Student: How does a nanobody hold a site that mixes greasy aromatic rings with charged side chains? The target is a bacterial ADP-ribosylation/crystallin J1 protein.

Target sequence: METTRLYRPVGLKEMELIAETGYTEFPPRLDWQPIFYPVTNQQYAEQIAFEWNTVDEFSGFIGIVTAFEVKTAFLEKYEVQNVGDKSHNELWVPSEDLMEFNSNIYNGIELVNVFFTARSFISSNVELKHKLDSFRK

Starting nanobody: DVQLQESGGGLVQAGGSLRLSCAASGSISSANSMGWWRQAPGKEREFVARIFNSTLNFLADSVKGRFTISIDSAENTLALQMNRLKPEDTAVYYCFADGRNLYWGQGTQVTVSS

A model of the two together, with the target as the first chain:
Amino acid sequence: METTRLYRPVGLKEMELIAETGYTEFPPRLDWQPIFYPVTNQQYAEQIAFEWNTVDEFSGFIGIVTAFEVKTAFLEKYEVQNVGDKSHNELWVPSEDLMEFNSNIYNGIELVNVFFTARSFISSNVELKHKLDSFRK
Amino acid sequence: DVQLQESGGGLVQAGGSLRLSCAASGSISSANSMGWWRQAPGKEREFVARIFNSTLNFLADSVKGRFTISIDSAENTLALQMNRLKPEDTAVYYCFADGRNLYWGQGTQVTVSS
């Protein structure tokens, strides 16, 4: 089975929802979020997490970079969208596709980096808090 | 609902400048992303510039150093300042916003003569 590795920067609220699924699914999009935006490289996700999520109160002033594998054949229906320099590649997944997208994720959703600030919220999910703290220097 | 209306397109000589504006008819304060795409005749639509959550600016490599994207939330407008224009910049330029829905403008023609 061929899979493609994708990344997504998330805030604390989204990460808590992911944890509640046993790290297997991204949560449904909010009404004002018609597109789910996975990105194709870790550096782009880290840029967003570091530059945006850490200053965003809704994110809890914390940037969390997730990584996951998706069946490559499923991804063929989405074009890669370049929205910057050569590294700024993402997919535009309609929110109505997200349930099917989640069913094509292999081996769950992994945390690969975390950017903390002095303002970062602390999760009440003890297991997730431990995972996040493991990225502190 | 947000409606987007572009303005500022036209004919300009190579090396010249244009400023495109995109007026929004509803609130854009909650938009996840706003930007500009363009489409030349016989070509696929291509990315030009993007403001992500009103803070992060992204520009296509072909326009870096020449184009500047900005937003005026008080006026509900998105702007694209285009300097040192080249014939390769000739296209219809579309304003885009990702808010409660995906919103596209009607497009404005930019023609750069050599």

Tutor: It has to cover nonpolar surface without leaving buried polar groups unpaired. Everything here, from structures to binding, is computed rather than measured. Numbering is sequential along each chain, with no antibody scheme. Each round makes one swap in the template, the best binder so far.

Student: What does R50Y do in CDR2?

Tutor: Computed binding goes down sharply. The binder's R50 forms a salt bridge with target E90, hydrogen-bonds to target Y44 and lies against target V83. With tyrosine, no reliable complex emerges, plausibly because it cannot supply the positive charge.

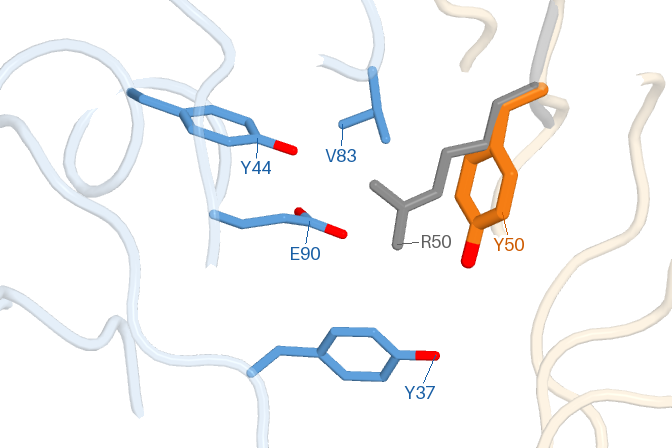
R50Y is overlaid on the earlier pose near target Y37, Y44, V83 and E90, with the old side chain gray, the new one orange and target residues blue. Throughout, dashed lines are the polar contacts of just the one model drawn; a bond that most other predictions lack is treated as absent in the text.

Student: And N53P, in the same loop?

Tutor: It brings a large drop in computed binding. The asparagine rests on target W52, while the proline variant has no trustworthy pose. Proline restricts the backbone and lacks an amide hydrogen, so it may distort CDR2.

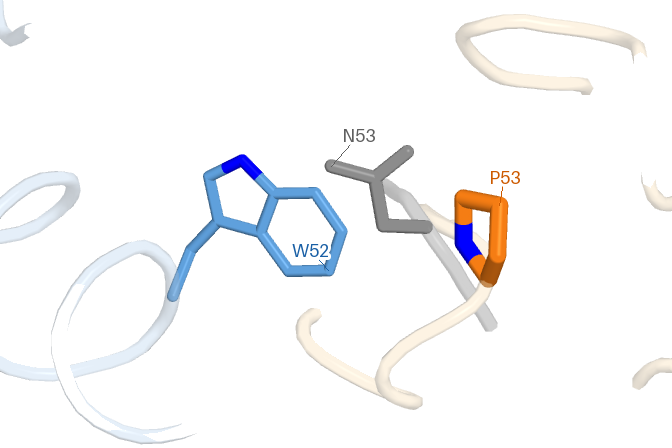
N53P is shown with target W52.

Student: What about G99L in CDR3?

Tutor: Computed binding goes up, and this becomes the template. Glycine only grazes target W32, Q33 and P34, leucine makes no lasting contact, and binder D98 stops packing against target Y37. The contacts don't explain the gain, though replacing a flexible glycine might steady the loop.

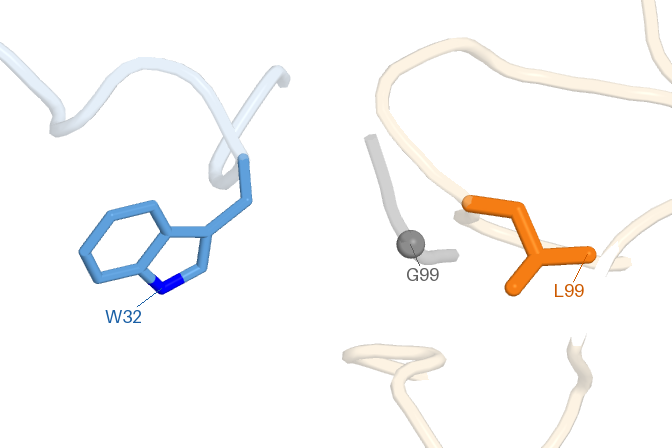
G99L is shown with target W32.

Student: How does F96G fare in that loop?

Tutor: Down goes computed binding. Phenylalanine lies against target W92, and glycine has no side chain to take its place. Binder L102 moves onto that tryptophan, but other contacts vanish, including binder K64's salt bridge to target D85. Removing the ring probably leaves a gap that unsettles the interface.

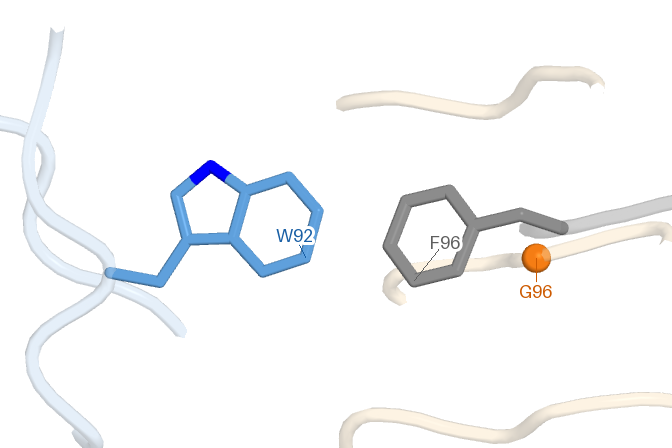
F96G is shown with target W92.

Student: What happens with N53Y in CDR2?

Tutor: Computed binding goes up, so the template now carries G99L+N53Y. Tyrosine sits against target W52 as asparagine does, but its broad ring probably covers the tryptophan better. The neighbours adjust too: binder F52 trades target W52 for target Y37, and binder L56 gains target I48.

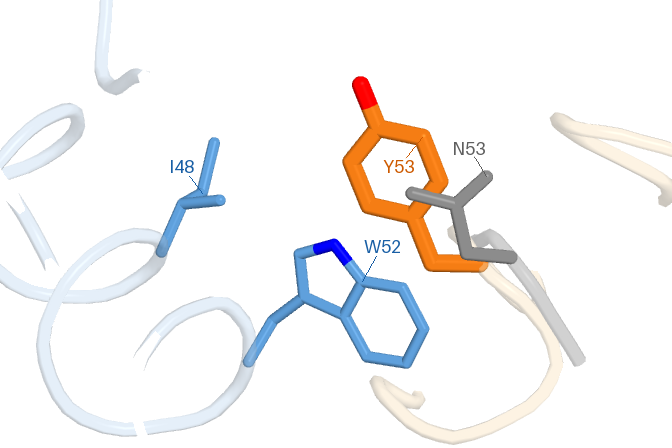
N53Y is shown with target I48 and W52.

Student: And S30D in CDR1?

Tutor: Computed binding stays about level, and the template keeps serine. Neither residue holds on to the target, so the added charge apparently finds no partner. A new contact between binder F47 and target N82 brings no evident benefit.

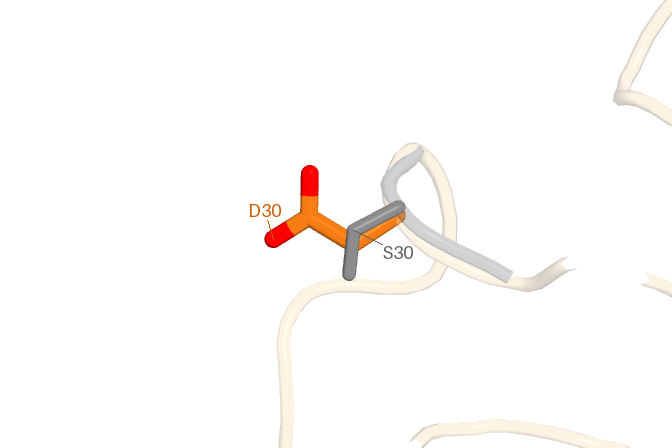
S30D is shown with no target residue close enough to draw.

Student: What comes of F58Q in CDR2?

Tutor: A steep fall in computed binding. Phenylalanine nestles against target Y44 and H88. Glutamine instead hydrogen-bonds to that tyrosine and touches target V83, while binder L56 loses target W52. The new hydrogen bond seems a poor exchange for packing between aromatic rings.

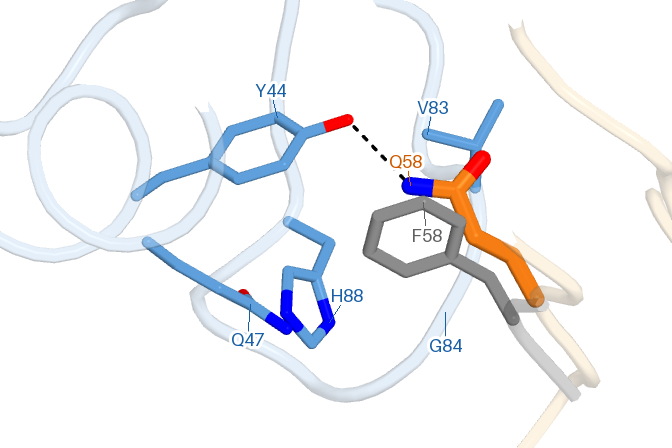
F58Q is shown with target Y44, Q47, V83, G84 and H88.

Student: How about N32E in CDR1?

Tutor: With this swap computed binding goes up, making the template G99L+N53Y+N32E. Asparagine hydrogen-bonds to the backbone of target W32. Glutamate gives that up for a salt bridge with target R29, plus a hydrogen bond and packing with target Q33. Its extra reach and negative charge likely suit this polar loop.

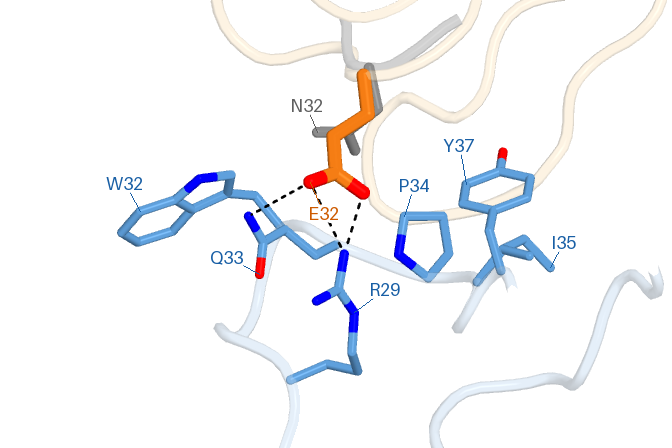
N32E is shown with target R29, W32, Q33, P34, I35 and Y37.

Student: And S30V, nearby?

Tutor: Computed binding hardly moves, so the swap is left behind. Serine and valine both just brush target W32, suggesting that this position is too peripheral to matter much.

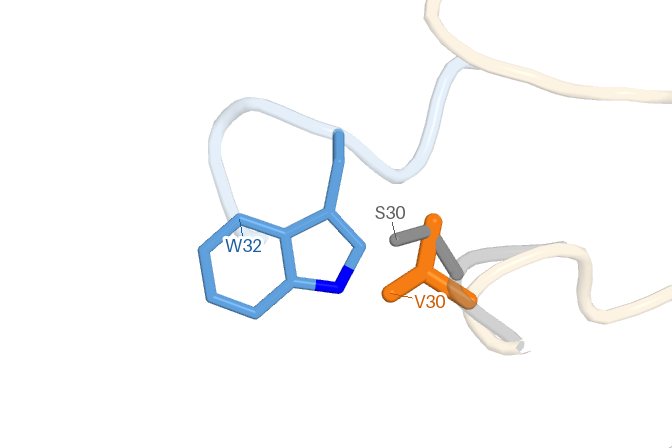
S30V is shown with target W32.

Student: What does L102I do in CDR3?

Tutor: It leaves computed binding essentially unchanged, and leucine stays. In this template leucine skims target P34 and W92, whereas isoleucine settles against target I35. The two have the same size and greasiness, and may simply trade one modest contact for another.

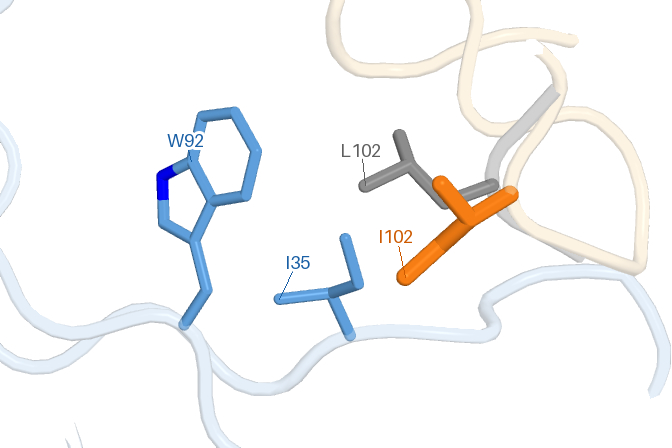
L102I is shown with target I35 and W92.

Student: What about L56R in CDR2?

Tutor: Computed binding goes down a long way. Leucine fits against I48, E51 and W52 on the target's helix, and with arginine the complex cannot be placed with confidence. Although that glutamate offers an opposite charge, the patch appears to need nonpolar packing.

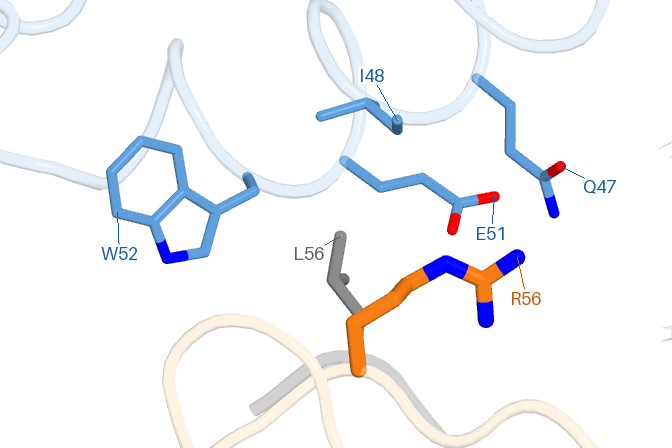
L56R is shown with target Q47, I48, E51 and W52.

Student: And R50L, also in CDR2?

Tutor: The loss in computed binding is large, and no dependable pose remains. Leucine could in principle pack against target V83, but it cannot reproduce arginine's bonds to target E90 and Y44.

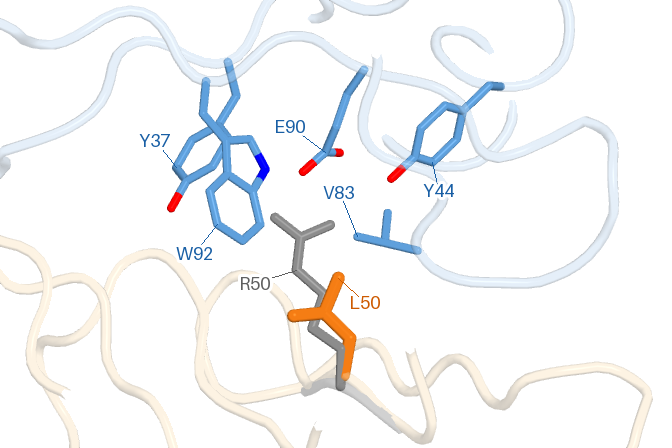
R50L is overlaid on the earlier pose near target Y37, Y44, V83, E90 and W92.

Student: How does R100S turn out in CDR3?

Tutor: Computed binding holds roughly steady, and the template is unchanged. Arginine lies along target W32, and their backbones share a hydrogen bond. Serine makes only glancing contact with target D31 and P34. Those lost interactions apparently contribute little.

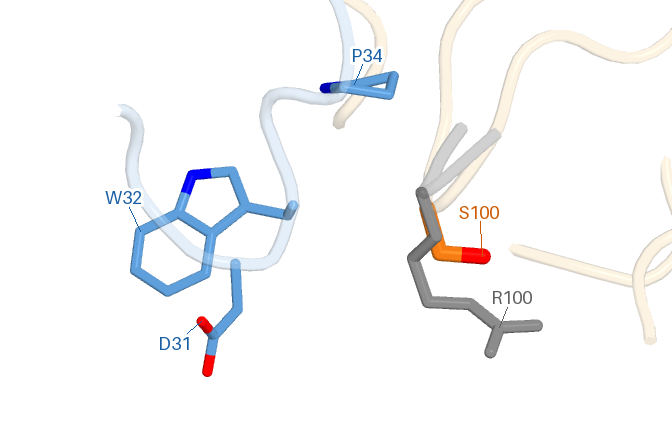
R100S is shown with target D31, W32 and P34.

Student: What about F58I in CDR2?

Tutor: Computed binding goes down, though less than with glutamine. Isoleucine still touches target Y44 and H88. However, binder W37 loses target V83, binder F96 loses target W92, and binder L56 shifts from target W52 to Q47. Being nonpolar probably helps, but the flat ring seems to seat the whole interface better.

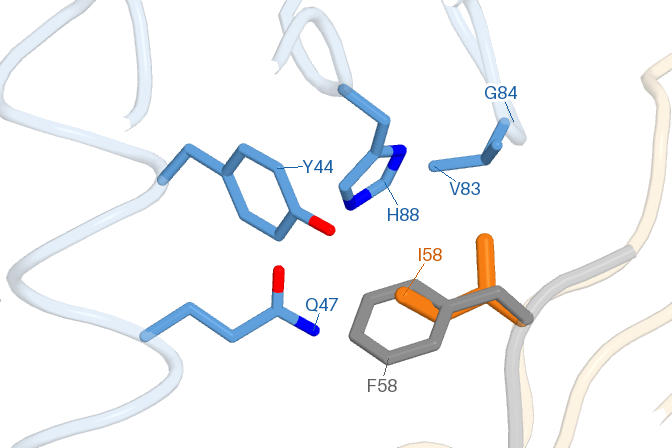
F58I is shown with target Y44, Q47, V83, G84 and H88.

Student: And L56T?

Tutor: Here computed binding goes down, by less than with arginine. Threonine only grazes target Q47, E51 and W52, giving up leucine's packing, including that on target I48. It is probably too short and polar for the patch.

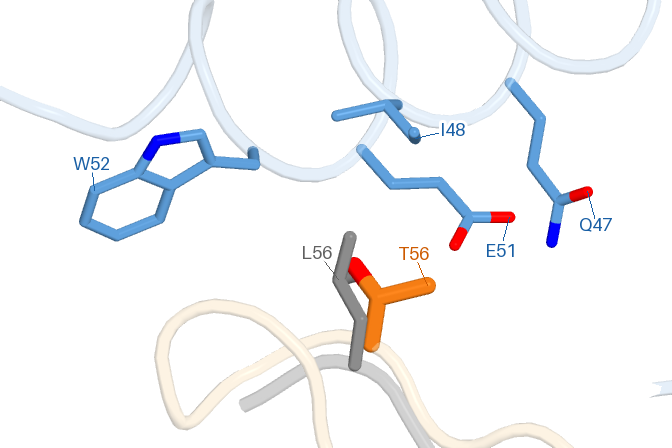
L56T is shown with target Q47, I48, E51 and W52.

Student: What does F96Y do in CDR3?

Tutor: There is no real change in computed binding, so phenylalanine stays. Tyrosine keeps the contact with target W92, although binder W37 slips off target V83. Set beside the glycine result, this suggests that the ring matters and a hydroxyl is tolerated.

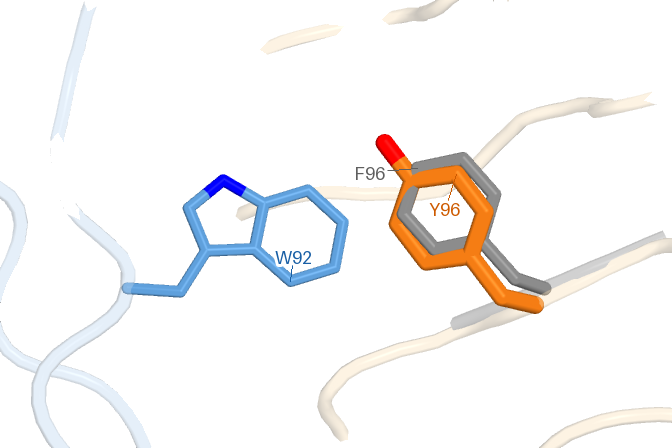
F96Y is shown with target W92.

Student: And R50V in CDR2?

Tutor: Computed binding goes down heavily, and the pose is too uncertain to interpret. Valine is short and uncharged, with no way to match arginine's bonds to target E90 and Y44. Like tyrosine and leucine, it points to a need for that long, positive side chain.

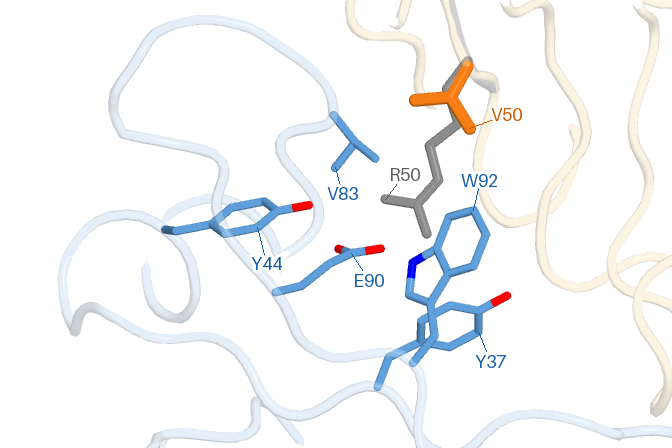
R50V is overlaid on the earlier pose near target Y37, Y44, V83, E90 and W92.

Student: Which design comes out best?

Tutor: The one carrying N32E+N53Y+G99L. Its computed binding is far above the starting nanobody's, and its interface is predicted with confidence.

Final sequence: DVQLQESGGGLVQAGGSLRLSCAASGSISSAESMGWWRQAPGKEREFVARIFYSTLNFLADSVKGRFTISIDSAENTLALQMNRLKPEDTAVYYCFADLRNLYWGQGTQVTVSS

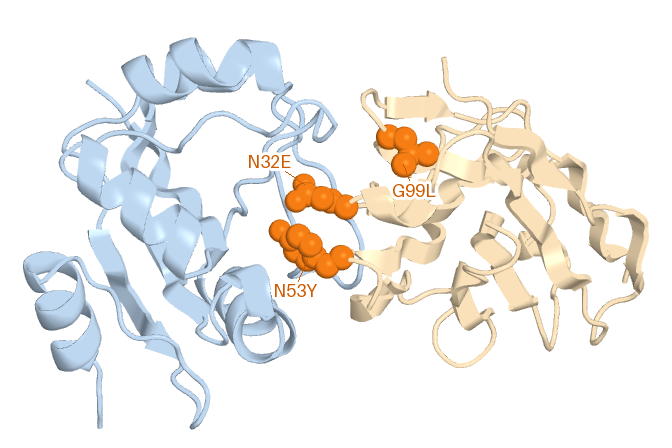
The whole final complex has the target in pale blue, the binder in pale orange and the side chains that differ from the start as orange spheres.

Student: So what does this target want from a binder?

Tutor: The predictions favor a charged anchor surrounded by close packing. Binder R50 pairs with target E90 and Y44. The target's helical patch around I48 and W52 suits tyrosine at binder position 53 and leucine at 56. Phenylalanine at binder 58 meets target Y44 and H88, and either phenylalanine or tyrosine at binder 96 covers target W92.

Glutamate at binder 32 is favored for reaching target R29 and Q33. Leucine beats glycine at binder 99, for reasons the contacts leave open, while binder positions 30, 100 and 102 tolerate the swaps tried.

The predictions argue against replacing the binder's R50 with an uncharged residue, putting proline at 53, making 56 polar or charged, or removing the rings at 58 and 96.